# Substitutions in a nanobody against a DUF4160 domain-containing protein

Target, a DUF4160 domain-containing protein from Hyphomicrobiales: MPTVLRWGPYRAFFYSNESGEPAHVHVRAGNSEAKFWLHDLSIAVNAGFSAHEIDAILRHLRSHRELLEGKWHEHFGN

Starting nanobody, numbered sequentially along the chain: EVQLVESGGGVVQPGGSLRLSCAASGFTFSDYAMYWYRQAAGIERELIASILKSGRGYYVDSVKGRFTISRDNSENTMYLQMNSLRAEDTGLYYCARKPSPGEIADEDDYYWGQGTLVTVSS

Co-folded model of the target and the binder:
């Protein structure tokens, strides 16, 4: 999966076949992965991240939410 | 050959303004979203603004309200107007383009300019 945003051990990406869902992003590090809705940064799925790691991920996503929304819309609005 | 050439960097006092340009050649500029990244010393490049081919811009929170991304497709040029500059804005500023207009791609595979240096100091 191509990376749309990378920081520390984390990478954010989109699955290509999820265009029918609200804008969201997946974040992976090692064997852990989580899915977040972009409009309110609520968590949809958490597979393996601790609460502390989720808080750190959310801080980064919050500061980059608009950029991630832009990349989401680029894939469907170009 | 795809080329991206940044210009407009310089030394400016806190609170000042600069306008960066990214001159593009070797491709159909109007077909692509374009990106501005910055790199401070000792850290990784960070995405700070993007612009869709429609002209709609997106920003990281730390620059929103201070920076404006724009494009002029007739001049094959993207711009970054930077106002209310702070010491933390110091760094090399790069423009970038993804490898194909319709596909998700890793940033490692983007085309990159050489960077233009912005220094904000009193």
């Amino acid at each position: 999966m191509p990376t749309v945003l990378r920081w520390g051990p984390y990478r954010a990406f989109f699955y290509s076949n999820e265009s029918g869902e609200p804008a969201h992003v997946h974040v992976r590090a090692g064997n852990s992965e989580a899915k977040f809705w972009l409009h309110d940064l609520s968590i949809a799925v958490n597979a393996g991240f601790s609460a502390h790691e989720i808080d750190a991920i959310l801080r980064h996503l919050r500061s980059h939410r608009e950029l991630l929304e832009g990349k989401w819309h680029e894939h469907f609005g170009n | 050959e795809v080329q991206l050439v940044e210009s407009g960097g310089g030394v400016v006092q806190p609170g000042g303004s600069l306008r960066l340009s990214c001159a593009a050649s070797g491709f159909t500029f109007s077909d692509y979203a374009m990106y501005w990244y910055r790199q401070a010393a000792g850290i990784e490049r960070e995405l700070i603004a993007s612009i869709l081919k429609s002209g709609r811009g997106y920003y990281v929170d730390s620059v929103k309200g201070r920076f404006t991304i724009s494009r002029d497709n007739s001049e094959n040029t993207m711009y970054l107007q930077m106002n209310s500059l702070r010491a933390e804005d110091t760094g090399l500023y790069y423009c970038a383009r993804k490898p194909s207009p319709g596909e998700i791609a890793d940033e490692d595979d983007y085309y990159w300019g050489q960077g233009t240096l912005v220094t904000v100091s009193s």

All structures and binding outcomes here are computed predictions, not measurements.

## Mutant 1: Y35→F, K53→N, D106→N

The binder's Y35 (CDR1) rests against target K71 and hydrogen-bonds to target E74. Its K53 (CDR2) has no steady partner, while its D106 (CDR3) touches target P2 and hydrogen-bonds to the target's T3 backbone. Should this mutant be prioritized?

Result: No; predicted binding falls sharply. No reliable binding mode emerges, possibly because hydrogen bonds are lost, and the starting design is retained.

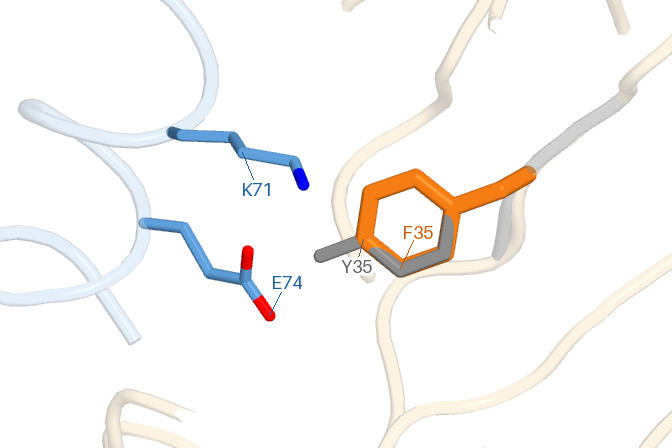
Y35→F beside target K71 and E74, with the old side chain gray, the new one orange and target residues blue. In every panel, a dashed line is a polar contact in that particular model; the text counts only contacts that most of the models share.

## Mutant 2: Y58→S, Y59→L, K98→R

In CDR2, Y58 covers target E66, L67 and G70, and Y59 makes a backbone hydrogen bond to target E66. In CDR3, K98 forms a salt bridge with target E74. How is the bound state affected?

Result: Its predicted stability is about the same, and the substitutions are not kept. S58 still meets target E66 and L67, L59 only grazes them, and R98 preserves the salt bridge. New contacts from framework Y37 and L47 may offset the losses.

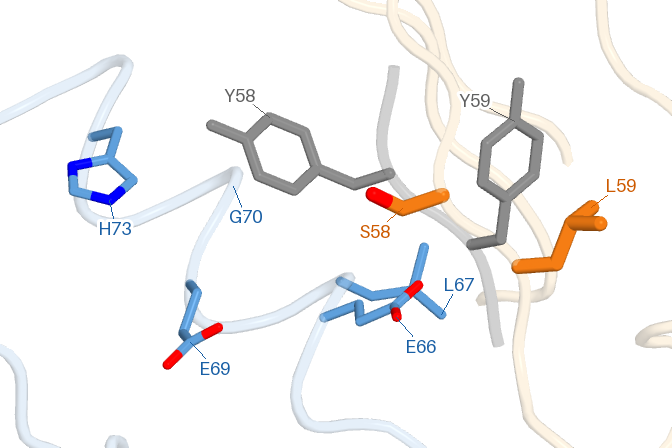
Y58→S and Y59→L with target E66, L67, G70 and H73.

## Mutant 3: Y58→W, E103→T, D106→E

Binder Y58 lies on the target helix at E66, L67 and G70. In CDR3, E103 brushes target H75, and D106 contacts target P2 and T3. Is this a better or a worse binder?

Result: A far worse one, by prediction, with no dependable pose. Tryptophan may crowd the helix, but any of the substitutions could be responsible.

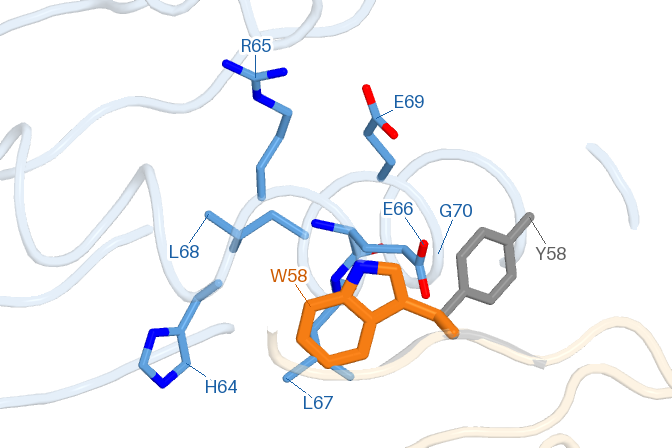
Y58→W near target E66, L67 and G70.

## Mutant 4: A105→H

A105, in CDR3, makes only glancing contact with target P2 and T3. Does histidine here deserve priority?

Result: No; expected binding drops steeply. The complex cannot be modelled with confidence, suggesting that this loop position has little room for a ring.

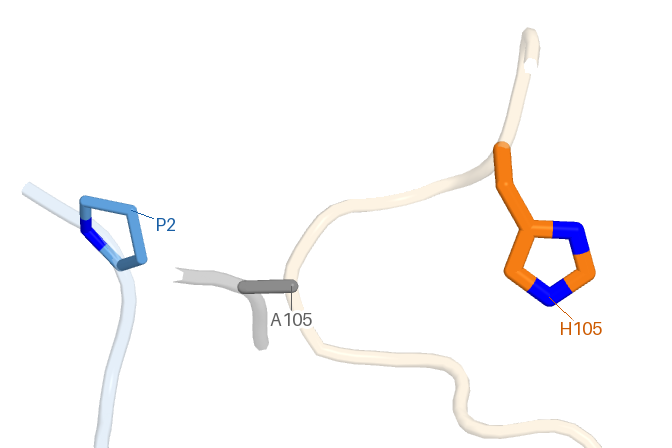
A105→H next to target P2.

## Mutant 5: P99→S, I104→F, E107→D

Within CDR3, P99 has no consistent contact, I104 nestles against target P2, F14 and H75, and E107 pairs with target K71. What happens to the bound state?

Result: It is predicted to be greatly destabilised, leaving no trustworthy pose. A bulkier residue 104 or a loop loosened by losing proline could contribute, but the effects cannot be separated.

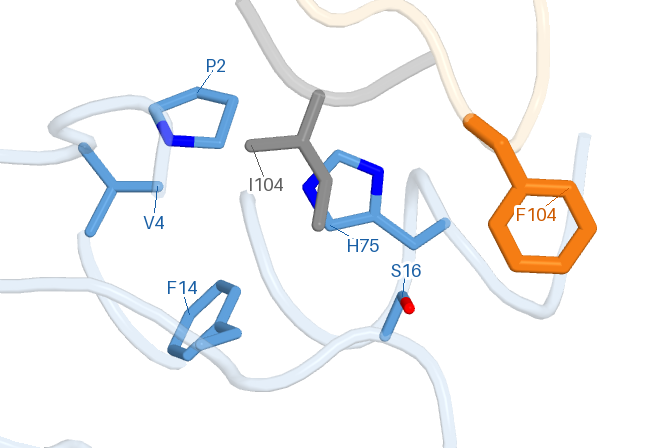
I104→F among target P2, V4, F14 and H75.

## Mutant 6: Y35→F

Binder Y35 leans on target K71 and hydrogen-bonds to target E74. Does removing just its hydroxyl make the binder better or worse?

Result: Much worse in the prediction, with no convincing placement. Since the ring remains, the hydroxyl's bond to the target carboxylate is probably an anchor. This loss alone could account for mutant 1.

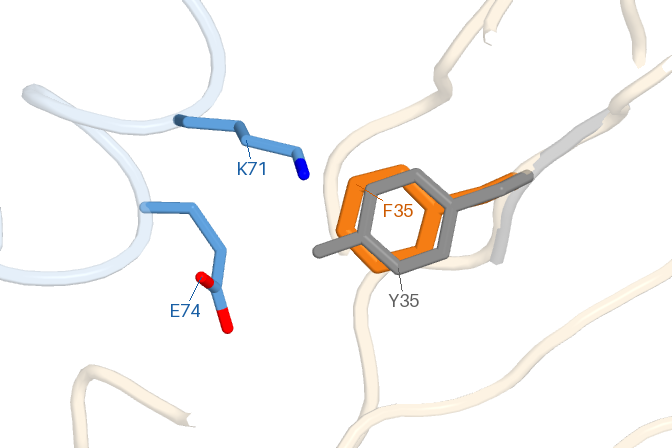
Y35→F with target K71 and E74.

## Mutant 7: A33→P

A33, in CDR1, sits against target E74. Should the proline version be prioritized when choosing binders to make?

Result: Yes; predicted binding rises, and this becomes the best design so far. P33 still touches target E74, while binder K98 loses its packing there. The contacts do not explain the gain, though proline may stiffen CDR1 in a useful shape.

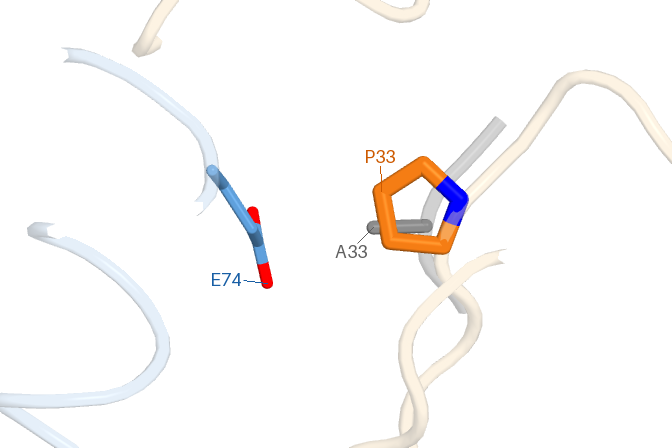
A33→P beside target E74.

## Mutant 8: S54→D, I104→D, A105→S

With P33 in place, binder I104 contacts target P2, V4, F14 and H75. Binder A105 skims target P2 and T3, and S54 in CDR2 has no steady partner. How would you characterise the impact on the bound state?

Result: The modelled complex is stabilised, and all three substitutions carry forward. D104 touches target P2 and hydrogen-bonds to target H75, despite lying near the like charge of target E74. D54 and S105 add no contacts, so the new bond is a plausible cause, though it is not isolated.

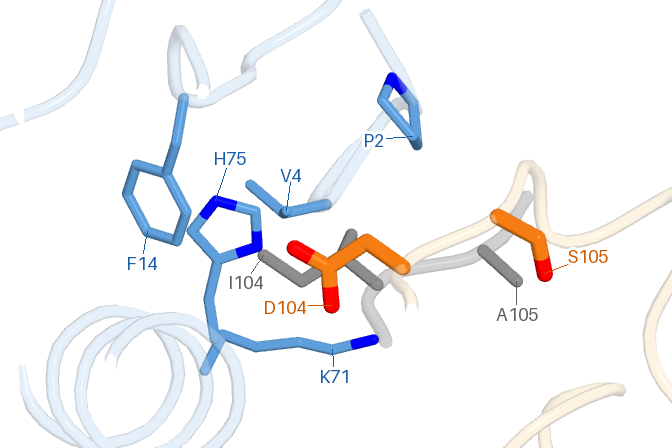
I104→D and A105→S with target P2, V4, F14, K71 and H75.

## Mutant 9: E107→D

In the best design so far, E107 only brushes target V4. Does the shorter acid give a better or a worse binder?

Result: A better predicted binder, so D107 is kept. It forms a salt bridge with target R6. Binder D104 also trades target H75 for a salt bridge with target K71, and binder D106 gains one with target R11. The shorter side chain seems to align the acidic loop with these positive charges. Mutant 5 carried it too, but with different neighbours.

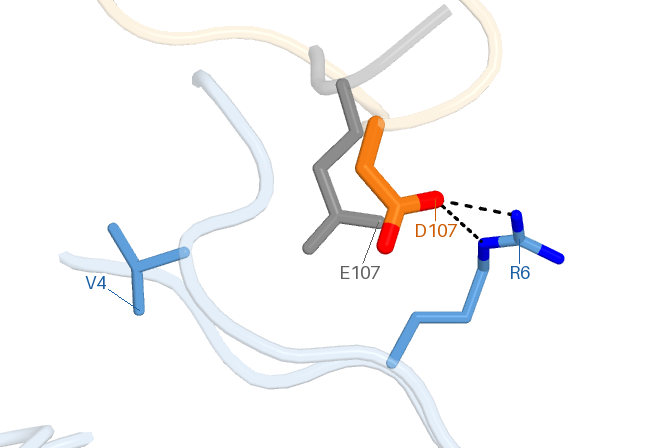
E107→D near target V4 and R6.

## Mutant 10: S50→F, D106→F, D107→E

S50, in CDR2, grazes target L67. Binder D106 forms salt bridges with target R6 and R11, and binder D107 with target R6. Is this combination one to prioritize?

Result: No; computed binding falls a long way. F50 packs against target L67, G70 and K71, but F106 scarcely reaches the arginines, E107 has no steady contact, and binder Y35 loses its packing. The added hydrophobic contact apparently cannot repay these losses.

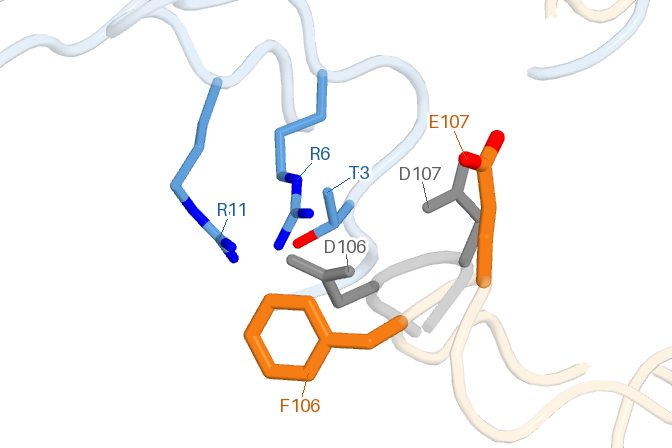
D106→F and D107→E with target T3, R6 and R11.

## Mutant 11: D104→F

Binder D104 pairs with target K71 while sitting near the negative target E74. What does phenylalanine do to the bound state?

Result: It is strongly destabilised in the model, with no reliable pose. Phenylalanine cannot keep the salt bridge and, since isoleucine was accommodated earlier, its ring may also fit poorly.

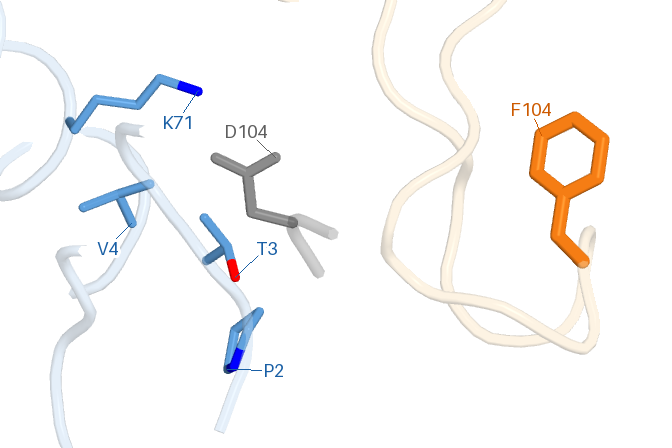
D104→F near target P2, T3, V4 and K71.

## Mutant 12: Y59→M, S105→H, D107→E

On the binder, Y59 makes a backbone hydrogen bond to target E66, S105 lightly touches target P2 and T3, and D107 pairs with target R6. Is the mutant better or worse?

Result: It is predicted to be far worse, and its placement is uncertain. Histidine at 105 and glutamate at 107 each fared worse in earlier single comparisons, so either may contribute.

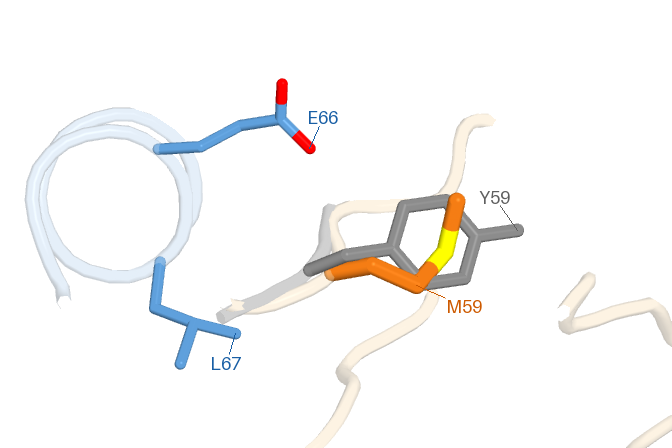
Y59→M beside target E66 and L67.

## Mutant 13: Y35→W

Binder Y35 now packs against target K71 and E74, hydrogen-bonding to the latter. Would you prioritize tryptophan here?

Result: No; predicted binding declines severely, and no clear pose remains. The larger ring probably cannot place a hydrogen-bond donor where tyrosine does, consistent with the phenylalanine result.

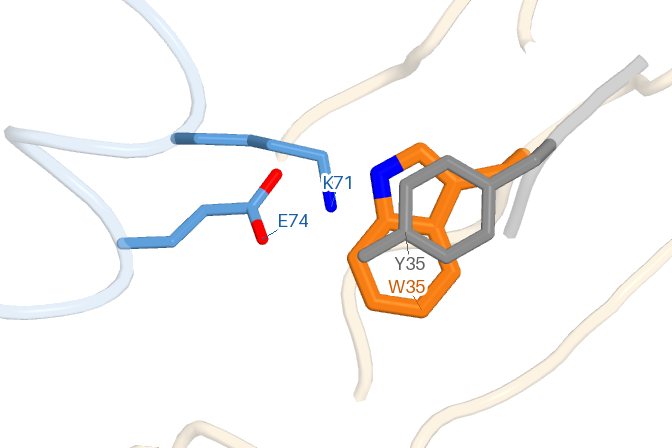
Y35→W with target K71 and E74.

## Mutant 14: Y35→I, D104→E, Y110→F

All three binder residues meet target K71: Y35 by packing, D104 by a salt bridge and Y110 (CDR3) by a hydrogen bond. Y35 also bonds to target E74. How does the bound state respond?

Result: It is computed to be heavily destabilised, without a credible pose. Losing Y35 could suffice, so the other substitutions cannot be judged individually.

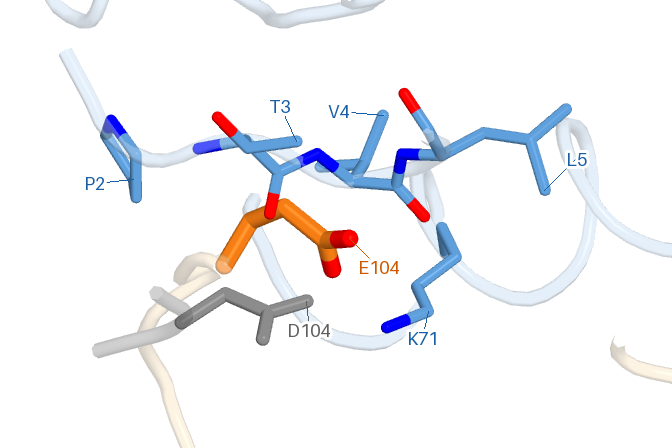
D104→E near target P2, V4 and K71.

## Mutant 15: P33→L, G57→Y, Y58→M

Binder P33 touches target E74. In CDR2, G57 grazes target E66, and Y58 spans target E66, L67, G70 and H73. Do these substitutions improve or worsen the binder?

Result: They greatly worsen predicted binding. With no dependable structure the cause is unclear, though replacing proline and glycine may reshape both loops.

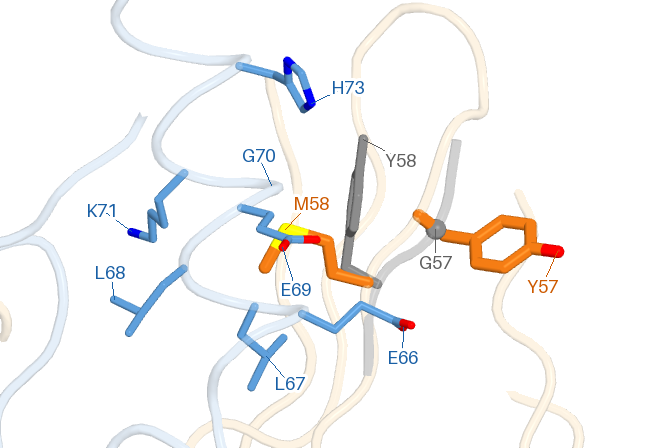
Y58→M and G57→Y with target E66, L67, G70 and H73.

## Mutant 16: Y59→V

Binder Y59 engages target E66 through a backbone hydrogen bond. Does valine merit priority?

Result: No; expected binding falls sharply, and the pose is unresolved. A backbone contact does not explain such sensitivity to the side chain. Leucine was tolerated within mutant 2, so valine's branching close to the backbone may matter.

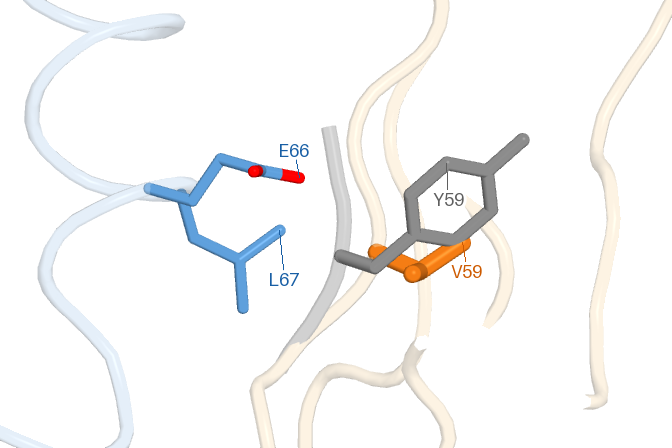
Y59→V next to target E66 and L67.

## Mutant 17: Y58→N

Binder Y58 lies across target E66, L67, G70 and H73. What is asparagine's impact on the bound state?

Result: The predicted complex is greatly destabilised, with no settled pose. Lost packing on the helix may contribute, but cannot be the whole explanation: serine was tolerated in mutant 2, alongside other substitutions in an earlier background.

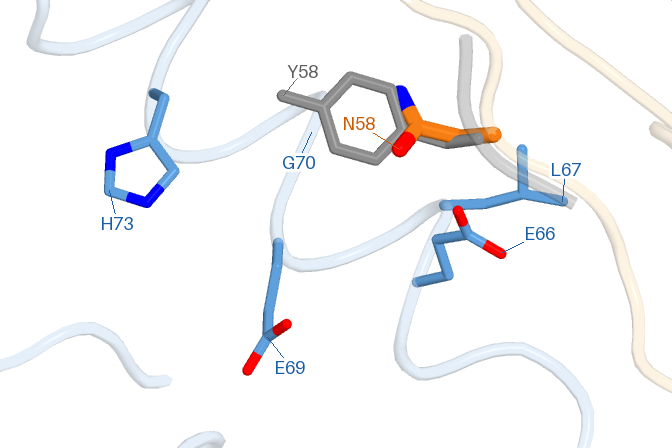
Y58→N with target E66, L67, G70 and H73.

## What this target wants from a binder

The best design overall is mutant 9, carrying A33→P, S54→D, I104→D, A105→S and E107→D. Its interface is confidently modelled, and its predicted binding is far better than the starting design's.

Final sequence: EVQLVESGGGVVQPGGSLRLSCAASGFTFSDYPMYWYRQAAGIERELIASILKDGRGYYVDSVKGRFTISRDNSENTMYLQMNSLRAEDTGLYYCARKPSPGEDSDDDDYYWGQGTLVTVSS

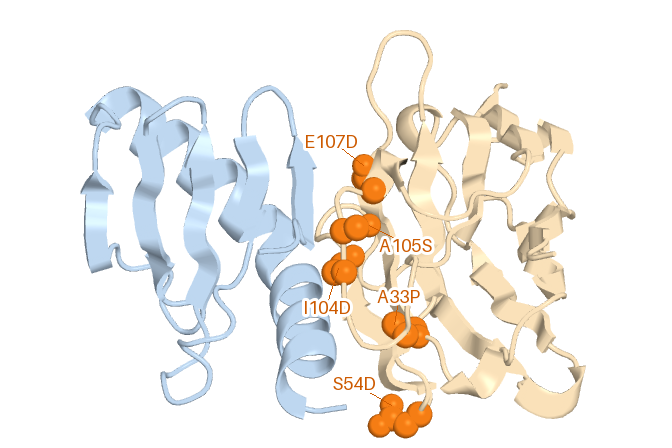
The final complex, with the target pale blue, the binder pale orange and side chains that differ from the start as orange spheres.

The predictions favor short acidic side chains in CDR3: D104 facing target K71, D106 facing target R6 and R11, and D107 and D108 facing target R6. Around target E74, they favor the binder's hydrogen-bonding Y35, proline at 33 and a retained positive charge at 98. Binder Y58 and Y59 are best kept along the target's E66 helix, where framework L47, V60, D61 and K64 add contacts.

The predictions disfavor replacing binder Y35, even with another aromatic residue, as well as phenylalanine at 104, histidine at 105, asparagine at 58 and valine at 59. Trading the acidic loop's salt bridges for hydrophobic bulk also appears costly.